The target was the papillomavirus protein E6: MELPLRFPKTIAEYARTLAIAFDAAVVRCKFCFNALNYLDLSNFDAKHLQLIWRDLRVFGVCGSCLKDSAKFEITHYYSHSELPVELHRQGKLVKLKVRCVLCYRILSYAEKLQLIAEQRLVHYVRNSWRALCKFCKQK

The starting binder was an antibody Fv, with each chain numbered sequentially: VH: QVQLVQSGAEVKKPGASVKVSCKASGYTFTNYYIHWVRQAPGQGLEWMGWIDPKTGDTNFAQIFQGRVTLTRDTSISTAYMDLNRLKSDDTAVYYCARTERFGFPDYHYGMDVWGAGTTVTVSS VL: DIQMTQSPSSLSASVGDRVTITCQASQDIYDFLNWYQQQPGKAPKLLIYDADNLETGVPSRFSGSGSGTDFTFTISSLQPEDIGTYYCQQNFANFTFGGGTKLEIK

Structure prediction before any mutation:
Amino acid sequence: MELPLRFPKTIAEYARTLAIAFDAAVVRCKFCFNALNYLDLSNFDAKHLQLIWRDLRVFGVCGSCLKDSAKFEITHYYSHSELPVELHRQGKLVKLKVRCVLCYRILSYAEKLQLIAEQRLVHYVRNSWRALCKFCKQK
Amino acid sequence: QVQLVQSGAEVKKPGASVKVSCKASGYTFTNYYIHWVRQAPGQGLEWMGWIDPKTGDTNFAQIFQGRVTLTRDTSISTAYMDLNRLKSDDTAVYYCARTERFGFPDYHYGMDVWGAGTTVTVSS
Amino acid sequence: DIQMTQSPSSLSASVGDRVTITCQASQDIYDFLNWYQQQPGKAPKLLIYDADNLETGVPSRFSGSGSGTDFTFTISSLQPEDIGTYYCQQNFANFTFGGGTKLEIK
């Protein structure tokens, strides 16, 4: 009995499905339509993003358009902010996926603890949490 | 060439409603959000809300929730602002302005083009 | 909502002076801040976006700086046509304008 065909959700899965090397995958950005370079391909999967399929065509998001999208979402879909200690006390902060408000990178557990130590707000945006990551903090 | 042209001045009584139009030209209407900003006499600027002309999605400042309706007609590149249950302190100049929706690198959400404003006077 | 405190509320300066206007946000807004000029009887005009980027066609005597909660707008050498009211505006969480700074020329 054959399993049903499923669309790949990651660049790695897409490359495996096509039986090609990861760096040979050709995936276009949904927004600018440029091909993702190797750093874009690697960062897409590292950030746990999912491929978009339209009419059997595959799309990802390049690094610059991802930053533009993160800015767009915070500006237009901001709900509220909380102190991270409140989420931590409820046992939520450890388990929650928190993305960077500027670059969309997923914050590590250590970065979440740093938010508590520095009393930096976390923001609820489009049904997910955002905060400043260590790399964007230095910029 | 790029411009937003607003409808003419309105005089209303308390409790009435007003509908102000904002017609876009010189650019692709569905590529930019339309914002509404008002300014009472001698006062500063007050953001009211935005509409995404492509989807019809809207968002409002909390103080205008339930009193403001934003709509558009993409066939004539026109946005509309309806304000109901008018009070005397709604007397103001009402501006429309645009911000980018999507486009080229280095997006920003500054309001780069403004209409000339529509004076709405609410008096008994 | 995020409160924007702008100061001074008014000032008077001579042509050629350096003018500085400040804006303070009630919470961290990163670089999500814009500056507008409104000349008497006119609609506002965008001068600076994202704290420090000059809008196309705006003279280089205008500049912005800051991040987080404290922002500064500067006119390096005041010109007669710079009369008007200047507004900061945050766009991190919705859109909120500062109270404005009325600039008069002696």

The site centred on a helical stretch of E6 that included Lys71, Phe72, Ile74, Thr75 and His76. Around it lay Phe31, Tyr78, Val101, Leu102, Arg120, Leu121, His123 and Leu132. Binding was never measured, and all structures and outcomes described here were computed.

The starting Fv served as the reference until a design surpassed it. The first design had glutamate in place of light-chain Tyr30, which lay against E6 Val101 and Leu132 and hydrogen-bonded to His123. Predicted affinity fell sharply, and the binder could not be placed reliably. A carboxylate was probably a poor substitute for a ring on this largely nonpolar patch.

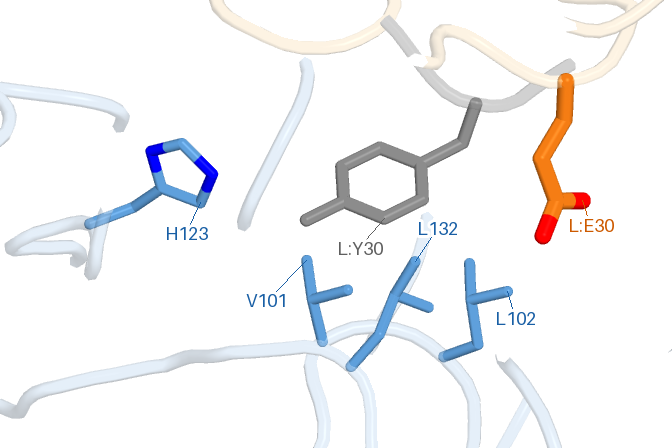
Glutamate (orange) in place of light-chain Tyr30 (gray), with E6 Val101, Leu102, His123 and Leu132 (blue). The close-ups each come from a single predicted structure, whose polar contacts are dashed; only those that persist from model to model count as bonds in the text.

Next came serine in place of light-chain Gln27, which rested on E6 Leu121. Computed binding hardly moved. Serine only grazed Leu121, while light-chain Asp31 gained a salt bridge to E6 Lys71. The glutamine, which was retained, apparently contributed little.

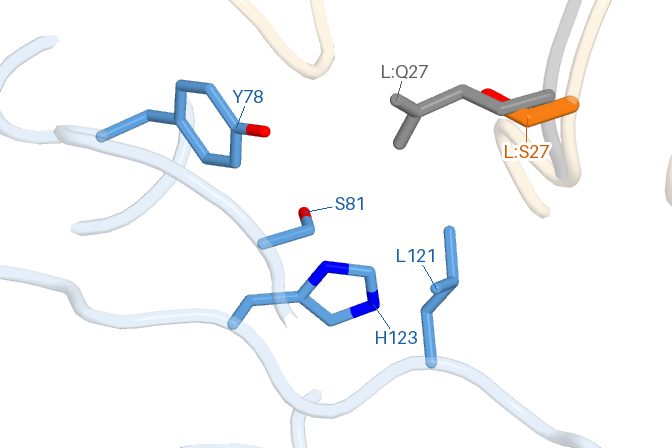
Serine in place of light-chain Gln27, with E6 Tyr78, Ser81, Leu121 and His123.

Another design put leucine in place of heavy-chain Phe102, whose ring touched E6 Phe31. The modelled interaction got stronger, and this design became the reference. Leucine kept Phe31 and also reached Asp68, Ser69 and Phe72, although heavy-chain Tyr109 lost contact with E6 Lys71. The compact, branched side chain probably settled against the helix more readily than a flat ring.

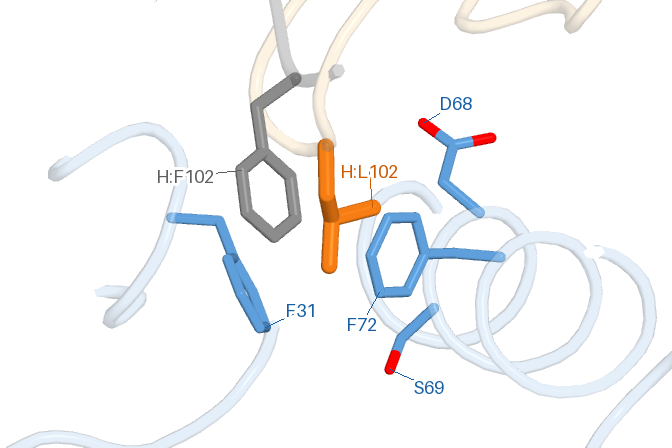
Leucine in place of heavy-chain Phe102, with E6 Phe31, Asp68, Ser69 and Phe72.

Alanine was then tried in place of light-chain Phe92, which sat among E6 Ile74, Tyr78, Val101 and His123. The replacement was predicted to be severely deleterious, and no dependable binding arrangement emerged. A methyl group presumably left most of this hollow empty.

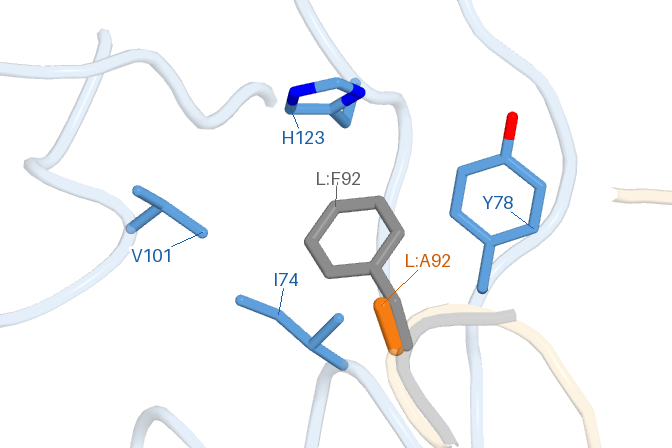
Alanine in place of light-chain Phe92, overlaid on the reference pose, with E6 Ile74, Tyr78, Val101 and His123.

One design combined methionine in place of heavy-chain Tyr33, threonine in place of heavy-chain Asn59 and leucine in place of light-chain Phe32. On E6, the tyrosine had touched Phe72 and His76, the asparagine nothing consistently, and the phenylalanine Lys71, Ile74 and Leu102. Computed binding went down steeply, leaving the binder's position uncertain. Lost aromatic surface was a plausible cause, but no single replacement could be blamed.

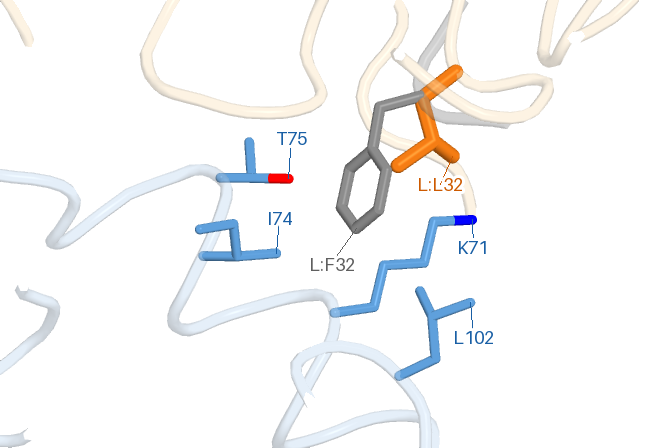
Leucine in place of light-chain Phe32, with E6 Lys71, Ile74, Thr75 and Leu102.

Asparagine in place of light-chain Gln27 shortened the side chain that met E6 Leu121. The change was predicted to be neutral and was not kept. Asparagine made no lasting contact with the target, again suggesting that this position was dispensable.

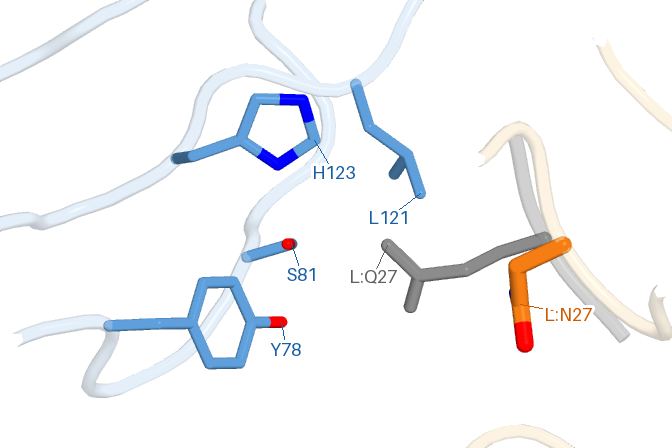
Asparagine in place of light-chain Gln27, with E6 Tyr78, Ser81, Leu121 and His123.

Phenylalanine in place of heavy-chain Tyr33 removed the hydroxyl from the ring beside E6 Phe72 and His76. Predicted affinity stayed about level, and the reference stood. Both contacts survived, so the hydroxyl seemed unnecessary. Elsewhere, light-chain Phe92 and Asn94 gained backbone hydrogen bonds to E6 Thr75, while light-chain Asn91 lost a bond to Thr75 and light-chain Tyr30 its bond to His123.

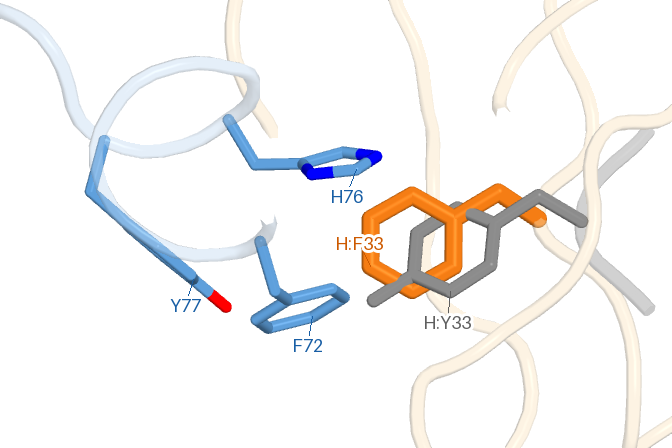
Phenylalanine in place of heavy-chain Tyr33, with E6 Phe72, His76 and Tyr77.

The following design had aspartate in place of heavy-chain Leu102, which contacted E6 Phe31, Asp68, Ser69 and Phe72. The modelled interaction weakened. Aspartate held on to Phe72 alone, probably because it offered little nonpolar surface and brought a negative charge near Asp68.

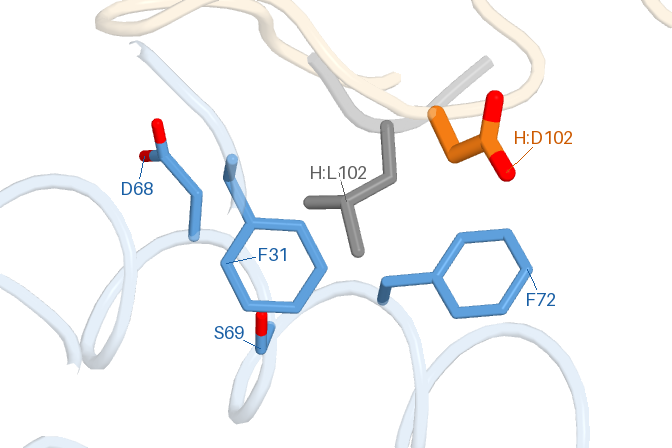
Aspartate in place of heavy-chain Leu102, with E6 Phe31, Asp68, Ser69 and Phe72.

Tyrosine in place of heavy-chain Leu102 presented a ring to the same E6 residues. Computed binding went down. Tyrosine touched Phe31, Ser69 and Phe72 and hydrogen-bonded to Ser69, but missed Asp68. With both aromatics and aspartate behind leucine, the position appeared to reward aliphatic shape more than size or polar bonding.

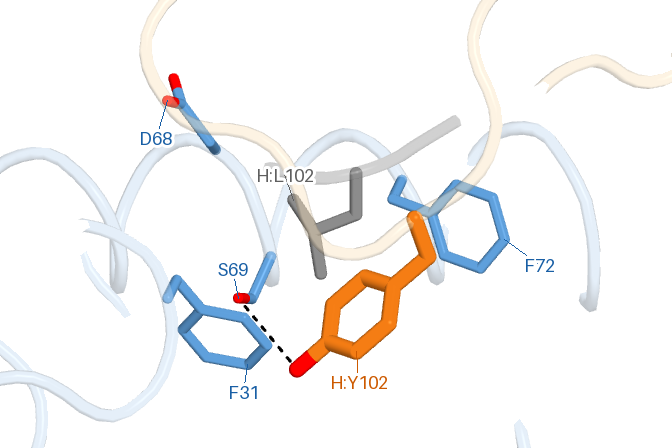
Tyrosine in place of heavy-chain Leu102, with E6 Phe31, Asp68, Ser69 and Phe72.

Serine was then put in place of heavy-chain His108, which had no persistent contact with E6. Predicted affinity rose, and the serine was carried into a new reference. It made no steady contact either, but neighbouring Tyr109 shifted from E6 Thr75 and His76 to Asp68 and Lys71. Light-chain Phe32 gained E6 Val101, and light-chain Asn91 lost a hydrogen bond to Thr75. The benefit was presumably indirect, perhaps through a resettling of the heavy-chain loop.

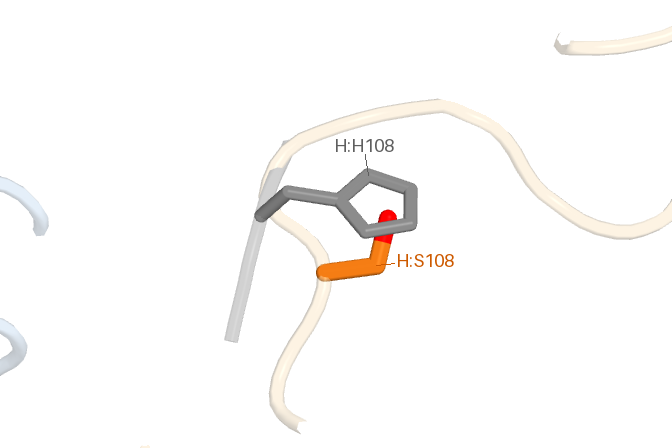
Serine in place of heavy-chain His108, with no E6 residue near enough to be drawn.

On this background, phenylalanine was again tried in place of heavy-chain Tyr33, still beside E6 Phe72 and His76. The modelled interaction was essentially unchanged, and tyrosine stayed. The ring kept both partners, consistent with a hydroxyl that added little.

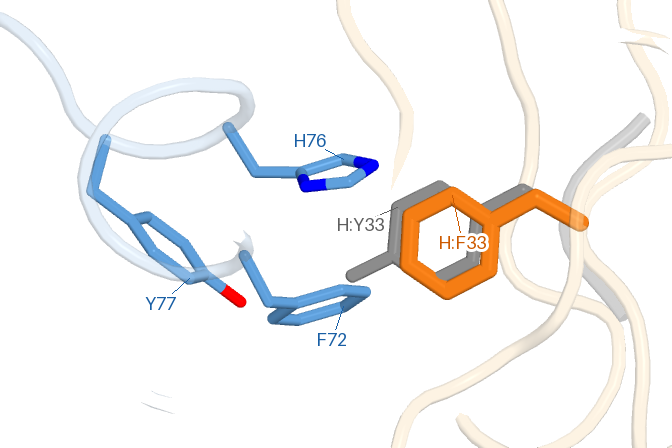
Phenylalanine in place of heavy-chain Tyr33, with E6 Phe72, His76 and Tyr77.

Methionine in place of heavy-chain Tyr33, now alone, offered Phe72 and His76 a flexible chain. It was predicted to be neutral and was not adopted. Methionine touched both, though light-chain Phe32 lost E6 Ile74. Nonpolar bulk seemed sufficient here, which pointed to the other replacements, or their combination, as the source of the earlier triple design's predicted loss.

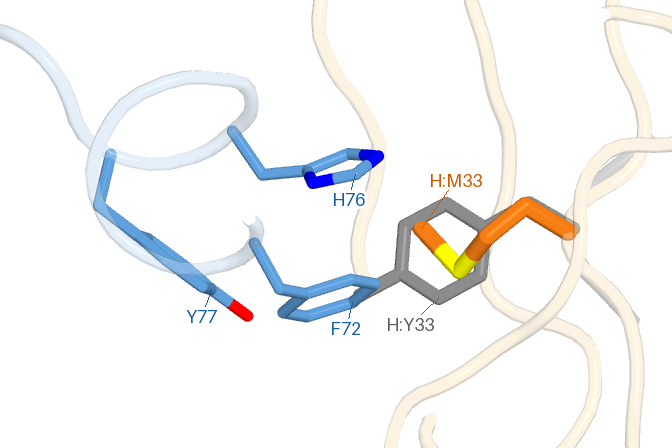
Methionine in place of heavy-chain Tyr33, with E6 Phe72, His76 and Tyr77.

A further design carried aspartate in place of heavy-chain Glu100, serine in place of heavy-chain Gly103 and tyrosine in place of light-chain Ala93. The glutamate had brushed E6 Phe72, the glycine had brushed Phe31, and the alanine had rested on Tyr78. Computed binding went up, and all three entered the reference. Asp100 still skimmed Phe72, Ser103 had no stable partner, and Tyr93 lay against Tyr78. Heavy-chain Phe104 newly met E6 Phe31, Cys32 and Cys65. That added nonpolar contact may have explained the gain, which could not be assigned to any one replacement.

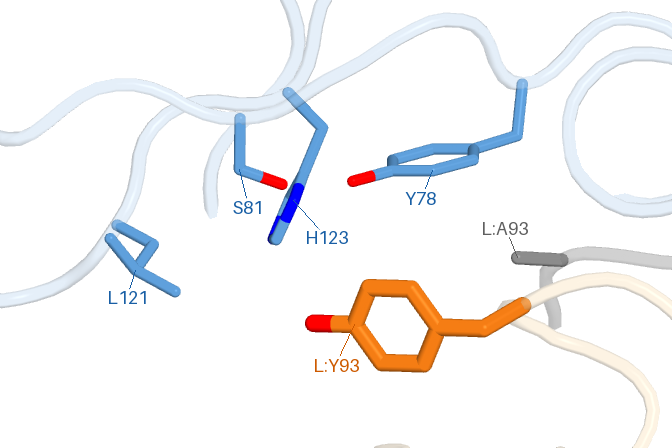
Tyrosine in place of light-chain Ala93, with E6 Tyr78, Ser81, Leu121 and His123.

Next, valine in place of heavy-chain Phe104 was combined with asparagine in place of light-chain Tyr30 and valine in place of light-chain Phe92. On E6, Phe104 had covered Phe31, Cys32, Cys65 and Asp68; Tyr30 had met Val101, His123 and Leu132; and Phe92 had touched Ile74, Tyr78 and His123. Predicted affinity dropped drastically, and no trustworthy complex was obtained. The effects could not be separated, but losing either light-chain ring had already proved costly in the predictions.

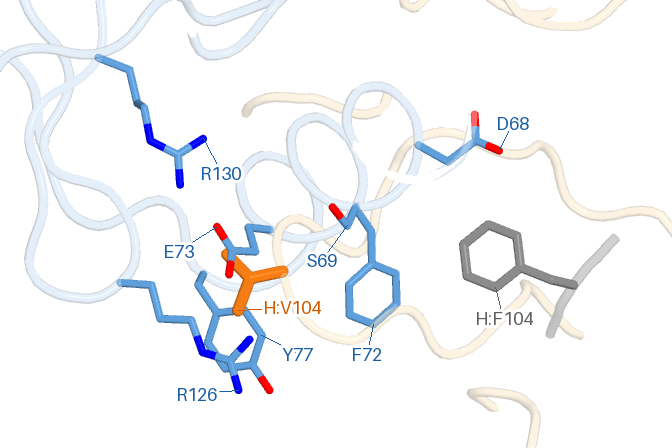
Valine in place of heavy-chain Phe104, overlaid on the reference pose, with E6 residues including Asp68, Ser69, Phe72 and Tyr77.

Proline was tried in place of heavy-chain Asp100, which only skimmed E6 Phe72. The modelled interaction got weaker. Proline grazed Phe72 and His76, and despite new contacts elsewhere, heavy-chain Phe104 lost E6 Cys32, Tyr107 lost Phe72, and Tyr109 lost a hydrogen bond to Asp68. Proline's constrained backbone may have distorted the loop carrying these residues.

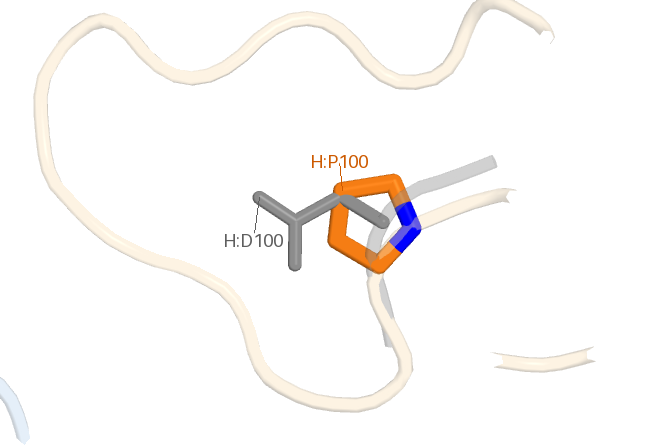
Proline in place of heavy-chain Asp100, with no E6 residue near enough to be drawn.

The best design overall thus carried heavy-chain Asp100, Leu102, Ser103 and Ser108 with light-chain Tyr93. Its interface was modelled with confidence, and its predicted binding was far stronger than at the start.

Its sequence was: VH: QVQLVQSGAEVKKPGASVKVSCKASGYTFTNYYIHWVRQAPGQGLEWMGWIDPKTGDTNFAQIFQGRVTLTRDTSISTAYMDLNRLKSDDTAVYYCARTDRLSFPDYSYGMDVWGAGTTVTVSS VL: DIQMTQSPSSLSASVGDRVTITCQASQDIYDFLNWYQQQPGKAPKLLIYDADNLETGVPSRFSGSGSGTDFTFTISSLQPEDIGTYYCQQNFYNFTFGGGTKLEIK

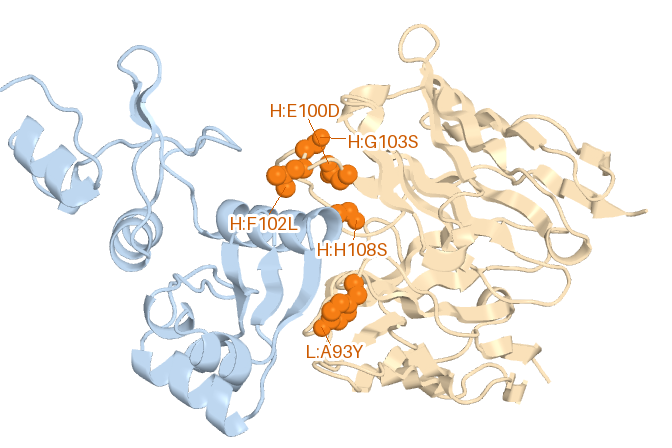
The final complex, with E6 pale blue, the binder pale orange and the side chains that differ from the start as orange spheres.

Taken together, the predictions favored aromatic rings at light-chain 30 and 92, covering the E6 surface formed by Ile74, Tyr78, Val101, His123 and Leu132. In the heavy chain they favored leucine at 102 against Ser69 and Phe72, serine over histidine at 108, and a sizeable, largely nonpolar side chain at 33 against Phe72 and His76. Light-chain 27 tolerated shorter polar residues.

The best model also used heavy-chain Phe104 near E6 Phe31, heavy-chain Tyr107 and Tyr109 near Asp68, and light-chain Phe32 near Ile74. Light-chain Asp28 paired with E6 Arg120, and light-chain Asp31 and Asp50 with Lys71, although none of these binder positions was tested alone. The predictions disfavored an acid at light-chain 30 or heavy-chain 102, a ring at heavy-chain 102, proline at heavy-chain 100, and trimming the large light-chain aromatics that filled the site.